The binder covers a patch on an mRNA interferase where the loop near the target's N-terminus lies beside a strand and the start of a helix from the other end of the chain. The patch mixes charged side chains, hydrophobic ones and exposed backbone. Every structure and binding outcome here comes from computation, not measurement.

The target sequence is: MGRRVTYLRGTIWGFAFEPGAAPKPALIVSNNARNQSRWPHVHVVRITTAPKQPRDTIVEIPAGEGATGRVMCDDLIPVPKAQLREQLGALSPNAMRRVDTALKLVLALG

The starting binder, a 79-residue helical miniprotein, is: NEEEEEEEDDSEEGRRRREERYDLVQQIVREELARRGRYDQDTSLYAYVMGNLPIRKKLSEEQLRNKVRELINKALANQ

Here is the predicted structure of the unmutated complex.
């Protein structure tokens, strides 16, 4: 609509991953050309505080780097921009580099 | 109550004020990054600062600049 919103890679938004569920943190990982285009979707991965067994596709977020918990990089999904709720924060450049590494692993990109 | 949130106003005037506020925030962030030789091509630093600013809070321009400086310094200290 006419609302000005800037979707940036590395920012965290509330999103209801199940119909009727409370919004949970979703980290935007798609590139900014797509995020700021007229296409109606971005790609996100979930951030969770639930304990997880260590895996190279799960990025633990250190204190002070933008969020509490871990990034589930193998849960990569497209979501409608219109369904992103409030902006909750953003991960630090250091945390995003580790997310980049995990995403390359998930997608076999070298 | 010292950091009151801006009430949502769906009118044309409310939309214009939010756009002007967002533009001001972008300008301040770009200025502070430029002073450090960092530009918005460093997209993860820019996103970190923009994504962690309390844009909905009623902060003065000086308070906003201080928050921006704090976020930049925090992000760079964690490298």
């Amino acid at each position: 609509m006419g609302r000005r919103v800037t979707y940036l890679r590395g920012t965290i938004w509330g999103f209801a991953f199940e119909p009727g569920a409370a919004p949970k943190p979703a980290l935007i990982v798609s590139n900014n050309a797509r995020n700021q285009s007229r296409w109606p979707h971005v790609h996100v991965v979930r951030i969770t505080t639930a304990p997880k067994q260590p895996r190279d596709t799960i990025v633990e977020i250190p204190a002070g780097e933008g969020a509490t918990g871990r990034v589930m990089c193998d849960d990569l999904i497209p979501v409608p921009k219109a369904q992103l709720r409030e902006q909750l924060g953003a991960l630090s450049p250091n945390a995003m580099r580790r997310v980049d590494t995990a995403l390359k692993l998930v997608l076999a990109l070298g | 109550n010292e950091e009151e949130e801006e009430e949502e106003d769906d009118s044309e005037e409310g939309r214009r004020r939010r756009e002007e506020r967002y533009d001001l925030v972008q300008q301040i962030v770009r200025e502070e990054l430029a002073r450090r030789g960092r530009y918005d091509q460093d997209t993860s630093l820019y996103a970190y600062v923009m994504g962690n600013l309390p844009i909905r809070k009623k902060l003065s321009e000086e308070q906003l600049r201080n928050k921006v400086r704090e976020l930049i310094n925090k992000a760079l200290a964690n490298q």

At the outset, the binder's first helix lies along the target's N-terminal loop, around Arg4 and Thr6. Its second helix covers target Leu8 and the stretch from Gly89 to Pro93, and its third reaches target Gly64. Each step is made on the current lead, the best design so far, and compared with it. All substitutions are in the binder.

The first step changes Thr43 to Gln, Leu45 to Tyr and Lys74 to Asn. Thr43 and Leu45 graze target Asn32 and Pro93, respectively, while Lys74 rests against target Gly64. The variant ranks lower, and no reliable binding arrangement emerges. Extra bulk at the interface edge or the loss of the lysine's reach could be responsible.

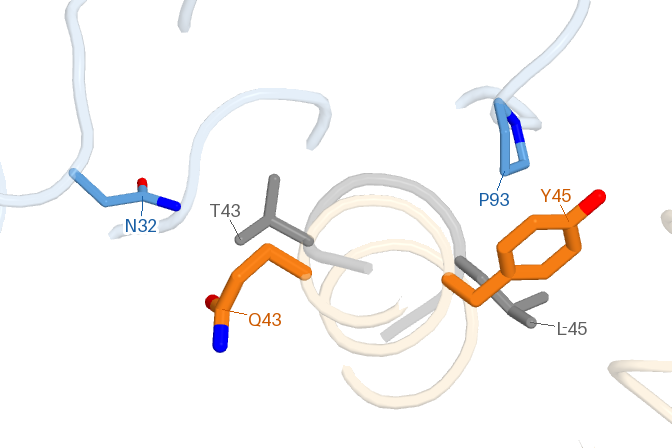
Leu45 to Tyr and Thr43 to Gln near target Asn32 and Pro93, with old side chains in gray, new ones in orange and target residues in blue. These views use one predicted model apiece and draw its polar contacts as dashes; the discussion ignores those that don't recur across predictions.

Next come Arg18 to Tyr and Glu20 to Ala in the first helix, and Met50 to Leu in the second. Only Met50 touches the target, lightly, at Leu8 and Gln87. Predicted affinity is about the same. Tyr18 brushes target Arg3 and Arg4, Leu50 brushes target Leu8, and binder Asn78 settles against target Glu65, apparently to little effect.

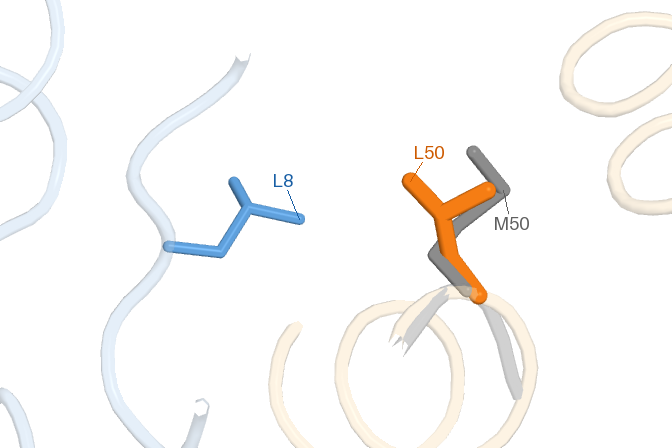
Met50 to Leu beside target Leu8.

Arg18 to Tyr is then paired with Glu7 to Asp and Glu8 to Lys in the binder's opening loop. None of the old residues has a lasting target contact. The ranking hardly moves. Both loop positions stay free and Tyr18 only skims target Arg4, so the interface gains little.

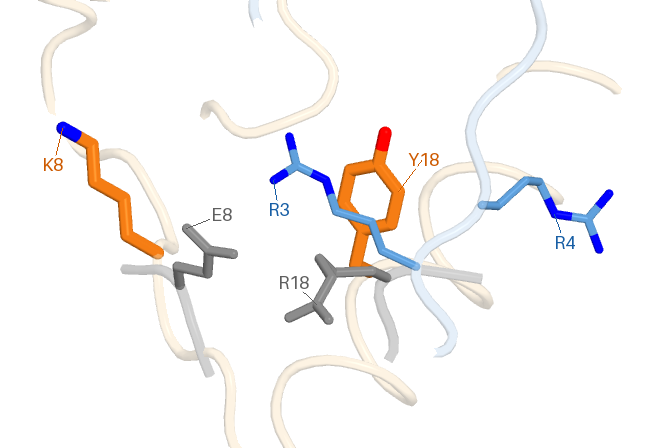
Arg18 to Tyr and Glu8 to Lys, shown with target Arg3 and Arg4.

Asp23 to Glu and Asn52 to Gln each lengthen a side chain by one methylene. Asp23 forms a salt bridge with target Arg4, while Asn52 lies against target Gly89 and hydrogen-bonds to the backbone of Ala90. The pair is predicted to impair binding severely, and the binder cannot be placed with confidence. Hydrogen bonds depend on distance and angle, so even a conservative extension at either site may spoil the fit.

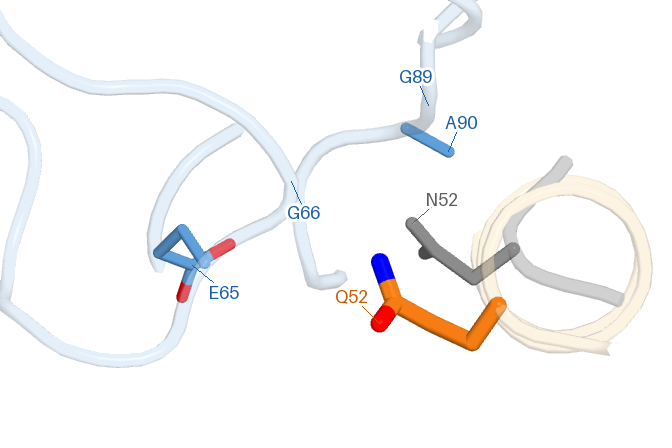
Asn52 to Gln among target Glu65, Gly66, Gly89 and Ala90.

Another step combines Gln27 to Arg, at a position free of target contacts, with Met50 to Leu, where methionine grazes target Leu8 and Gln87. Predicted binding is essentially unchanged. Leucine keeps the same light contacts and Arg27 finds no partner. Binder Tyr22 loses its hydrogen bond to target Thr6 without evident cost.

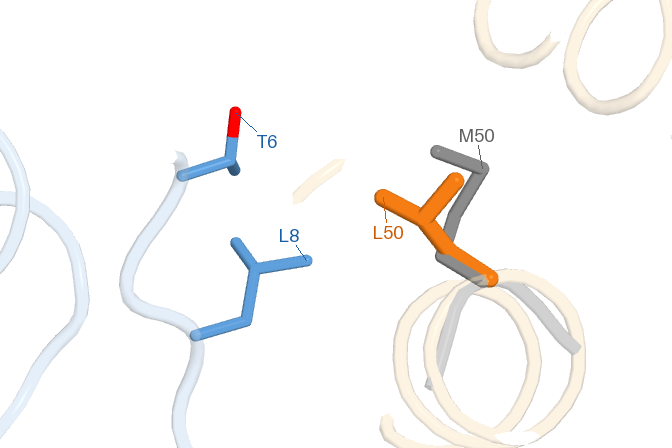
Met50 to Leu near target Thr6 and Leu8.

Arg18 to Tyr and Met50 to Leu now return with Leu64 to Arg in the third helix. Again, only the methionine starts in contact, with target Leu8 and Gln87. This variant ranks higher and becomes the current lead.

The binder shifts on the target. Tyr18 lies against target Glu86 and hydrogen-bonds to the backbone of Gln87, while Leu50 bonds to Gln87 through its own backbone. Binder Tyr22 moves from target Arg4 to Val5 and now bonds to the backbone of Thr6. Binder Asp23 gives up its salt bridge, and binder Glu8 ends up near the like-charged target Glu86. The new hydrogen bonds may explain the gain, but no one substitution can take credit: Tyr18 and Leu50 made no difference alongside Ala20, and Arg64 has no steady target contact.

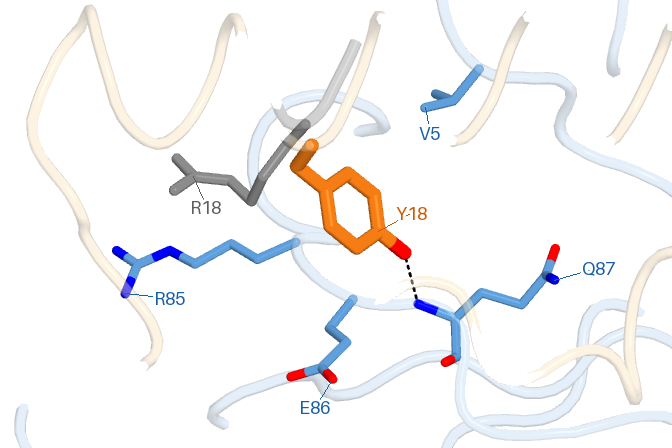
Arg18 to Tyr with target Val5, Arg85, Glu86 and Gln87, the old binder laid onto the new pose.

On this lead, Asp42 to Leu accompanies Asn52 to Gln. The backbone of Asp42, in the loop before the second helix, hydrogen-bonds to target Asn32. Asn52 covers target Gly89 and Ala90, still bonding to the latter's backbone. Predicted affinity decreases sharply, with no dependable model of the complex. Gln52 is common to this setback and an earlier one, which casts suspicion on it, although leucine could also disturb the loop.

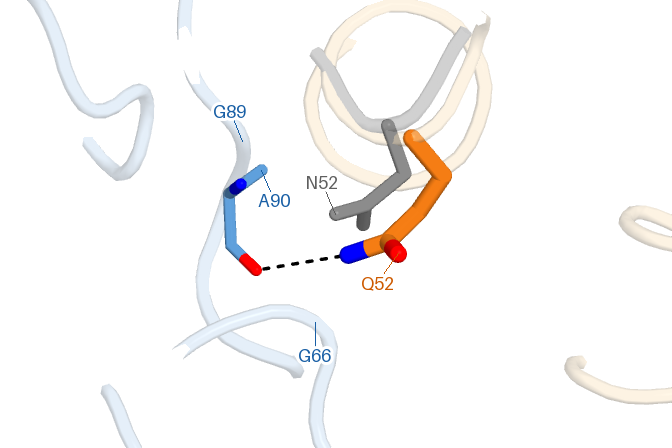
Asn52 to Gln beside target Gly66, Gly89 and Ala90.

The following step makes Tyr18 to Asn, Gly51 to Val and Asn52 to Leu. Tyr18 contacts target Glu86 and Gln87, Gly51 shares a backbone-to-backbone hydrogen bond with target Gly89, and Asn52 holds target Ala90. The result is a far poorer predicted binder whose position is uncertain. Valine probably crowds a spot where the backbones meet, and leucine cannot replace the amide's hydrogen bond, though their effects cannot be separated from losing Tyr18.

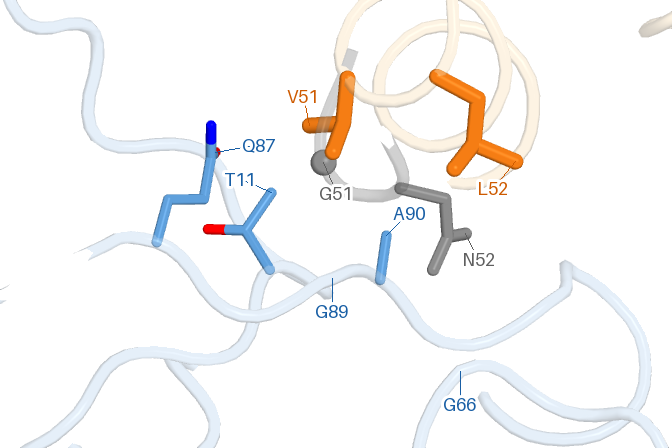
Gly51 to Val and Asn52 to Leu among target Thr11, Gly66, Gln87, Gly89 and Ala90.

Leu50 to Ile is tested alone, at a residue whose backbone bonds to target Gln87. It ranks about level with the current lead. That bond survives, as suits a main-chain interaction, but the binder shifts. Tyr18 loses its contacts with target Glu86 and Gln87, binder Glu8 leaves Glu86, and the backbone of binder Asn78 bonds to target Asn94. These changes may roughly cancel.

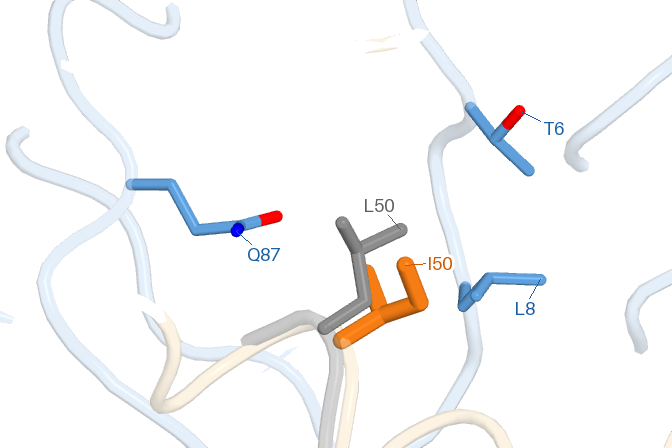
Leu50 to Ile near target Thr6, Leu8 and Gln87.

Glu8 to Arg and Leu53 to Met both fall in loops. Glu8 sits close to the negative charge of target Glu86, and Leu53 grazes target Gln87. Predicted affinity increases, making this the current lead. Arg8 lightly touches target Pro23 and Glu86, Met53 still grazes Gln87, and binder Tyr22 loses contacts it had with target Trp13 and Gln87. Relief of charge repulsion is a plausible reason, though the methionine may contribute.

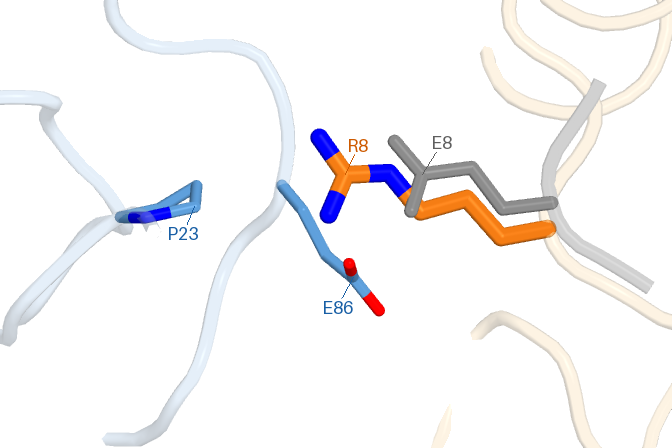
Glu8 to Arg with target Pro23 and Glu86.

Then Arg8 to Asp is combined with Tyr48 to Ile. The arginine brushes target Pro23 and Glu86, and the tyrosine lies over target Leu91 and Ser92. Predicted affinity is much lower. Asp8 has no steady partner, while Ile48 still reaches Leu91 and Ser92, and binder Tyr22 regains target Trp13 and Gln87. An acid likely suits the neighborhood of Glu86 poorly, and isoleucine offers less surface than an aromatic ring. Either could matter.

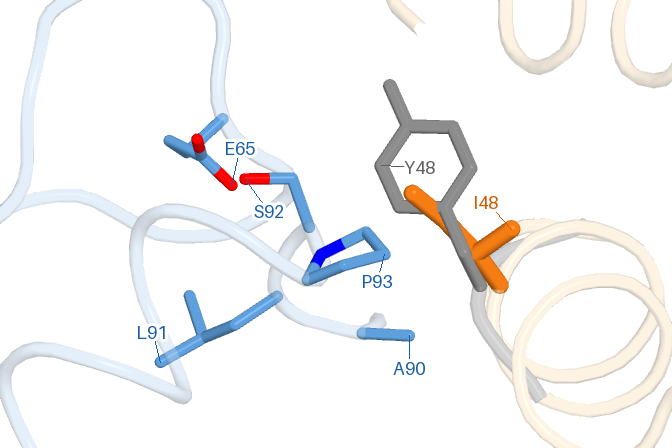
Tyr48 to Ile among target Glu65, Ala90, Leu91, Ser92 and Pro93.

Tyr22 to Thr and Asn52 to Leu alter residues that bond to the target's backbone, at Thr6 and Ala90, respectively. Tyr22 also rests on target Val5, and Asn52 on target Gly89. The variant ranks far lower. Thr22 no longer holds the target, and Leu52 sits against target Gly66 and Gly89 without the hydrogen bond. Binder Tyr48 picks up target Ala90, but nonpolar contact seems a poor replacement for what is lost.

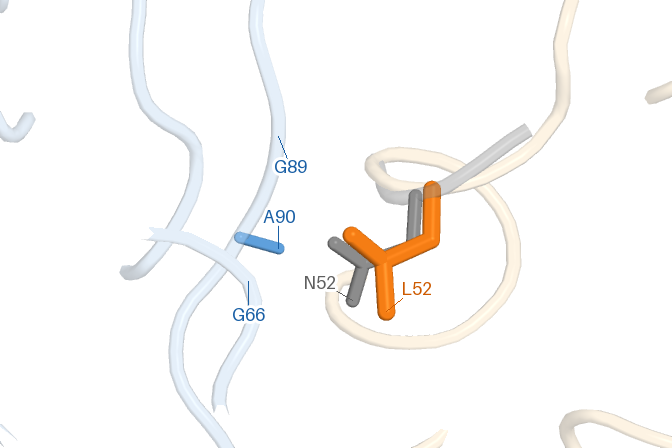
Asn52 to Leu with target Gly66, Gly89 and Ala90.

The next substitutions are Tyr18 to Ser and Ala47 to Glu. Tyr18 lies against target Val5 and Glu86 and bonds to the backbone of Gln87, while Ala47 sits on target Leu8. Together they are predicted to impair binding greatly, leaving no trustworthy placement. Serine lacks the ring's reach, and glutamate probably forces bulk and charge into a snug hydrophobic contact.

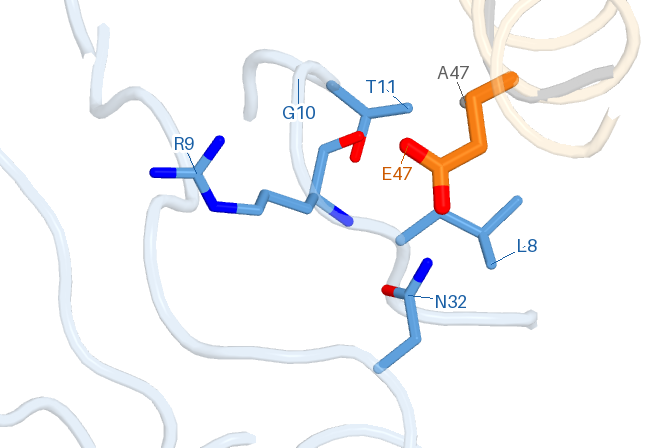
Ala47 to Glu near target Leu8, Arg9, Thr11 and Asn32, the variant laid onto the earlier design's pose.

Arg38 to Tyr changes a loop residue with no lasting target contact. The variant is a better predicted binder and takes over as the current lead. Tyr38 also stays clear of the target, so the contacts do not explain the gain.

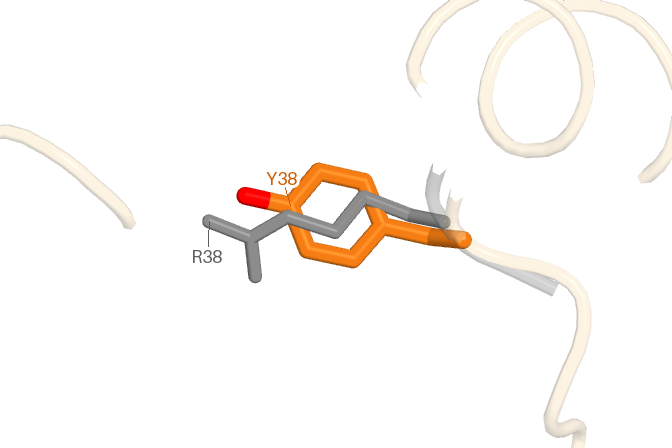
Arg38 to Tyr, with no target residue close enough to draw.

Val68 to Ala trims a third-helix residue that does not engage the target. Predicted affinity holds steady. Alanine makes no contact either and is generally comfortable in helices. Binder Arg15 comes near the like-charged target Arg85 without an apparent penalty.

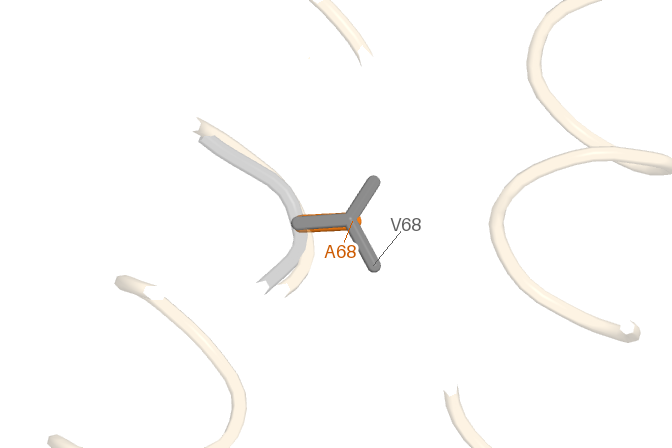
Val68 to Ala, with no target residue in drawing range.

Two loop substitutions follow, Ser11 to Gly and Gln41 to Thr. Ser11 has no stable partner, and Gln41 skims target Leu8 and Asn32. The design ranks much as before. Gly11 stays free, Thr41 brushes only Leu8, and binder Arg15 again approaches target Arg85. Both positions seem peripheral.

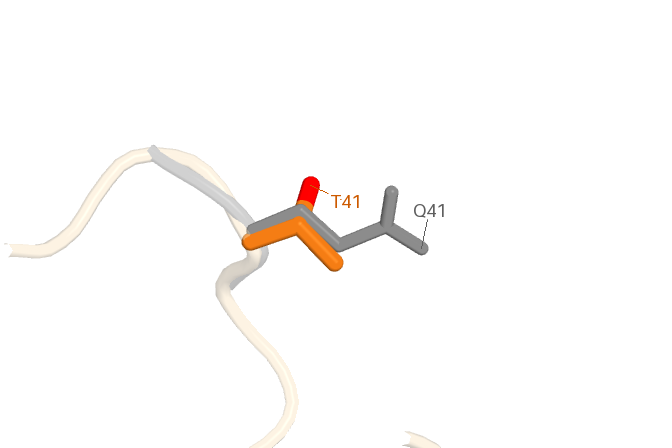
Gln41 to Thr, with no target residue near enough to show.

Arg56 to Tyr replaces a loop residue that forms a salt bridge with target Glu86. Predicted affinity decreases. Tyrosine rests against Glu86 but cannot pair with its charge. Elsewhere, binder Tyr22 regains target Gln87 and binder Arg15 nears target Arg85. Because this substitution stands alone, it is good evidence that the model favors a positive charge here.

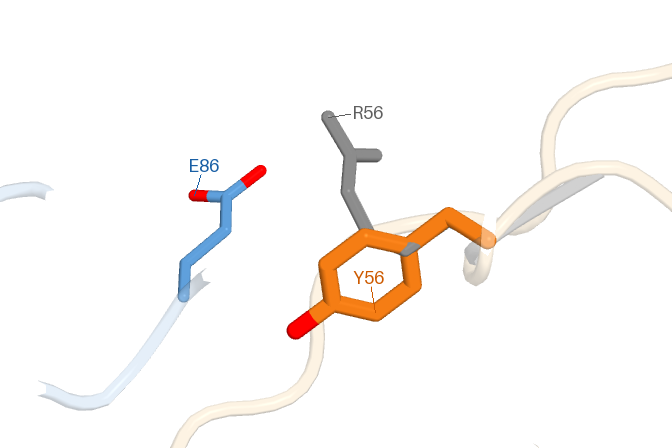
Arg56 to Tyr beside target Glu86.

Gln41 to Thr is also tried by itself, where glutamine lightly touches target Leu8 and Asn32. There is no appreciable change in rank. Threonine keeps both glancing contacts, with binder Arg15 once more near target Arg85, suggesting that either polar side chain serves at this edge.

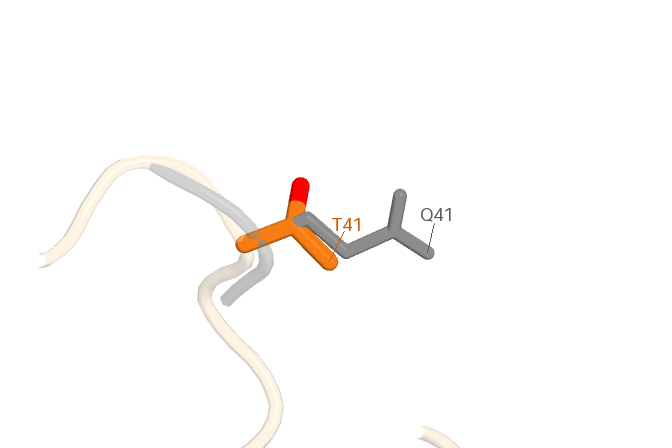
Gln41 to Thr on its own, with no target residue close enough to appear.

The best design overall carries Glu8 to Arg, Arg18 to Tyr, Arg38 to Tyr, Met50 to Leu, Leu53 to Met and Leu64 to Arg. It ranks far higher than the starting binder, and its interface is predicted with confidence.

Its sequence is: NEEEEEERDDSEEGRRRYEERYDLVQQIVREELARRGYYDQDTSLYAYVLGNMPIRKKLSEEQRRNKVRELINKALANQ

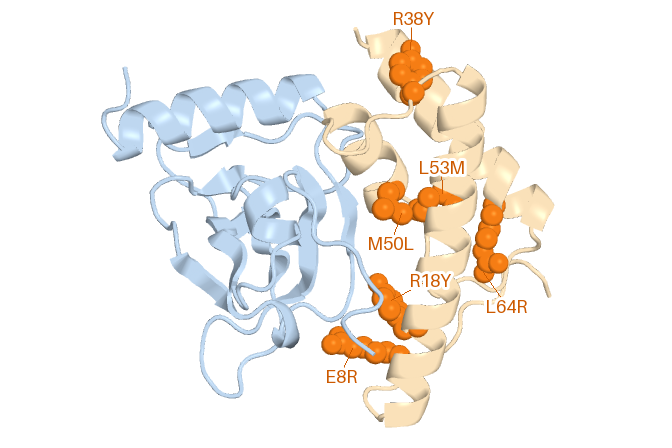
The final complex, with the target in pale blue, the binder in pale orange and side chains that differ from the start as orange spheres.

For this target, the predictions favor a binder that hydrogen-bonds to exposed backbone and answers the charge of Glu86. At the center, binder Leu50 and Gly51 use their backbones to hold target Gln87, with Gly51 also bonding to Gly89, while binder Asn52 bonds to Ala90. Position 50 accepts leucine or isoleucine, but glycine at 51 and asparagine at 52 look safest. Every variant replacing Asn52 ranks far lower, although each carries other substitutions too.

Around that center, the models favor tyrosines at binder positions 18 and 22, which cover target Val5 and reach the backbone of Gln87 and Thr6, respectively. They also favor a small nonpolar residue at 47 against target Leu8, and an aromatic ring at 48 over target Leu91 to Pro93. Binder Arg8 and Arg56 both form salt bridges with target Glu86 in the final model, with the more direct evidence for Arg56. Binder Asp42 and Lys74 add hydrogen bonds at the rim, and Tyr38 is favored for reasons the contacts do not reveal. The predictions argue against acids near target Glu86, bulk or charge at binder positions 47 and 51, a longer or nonpolar side chain at 52, and shrinking the interface tyrosines.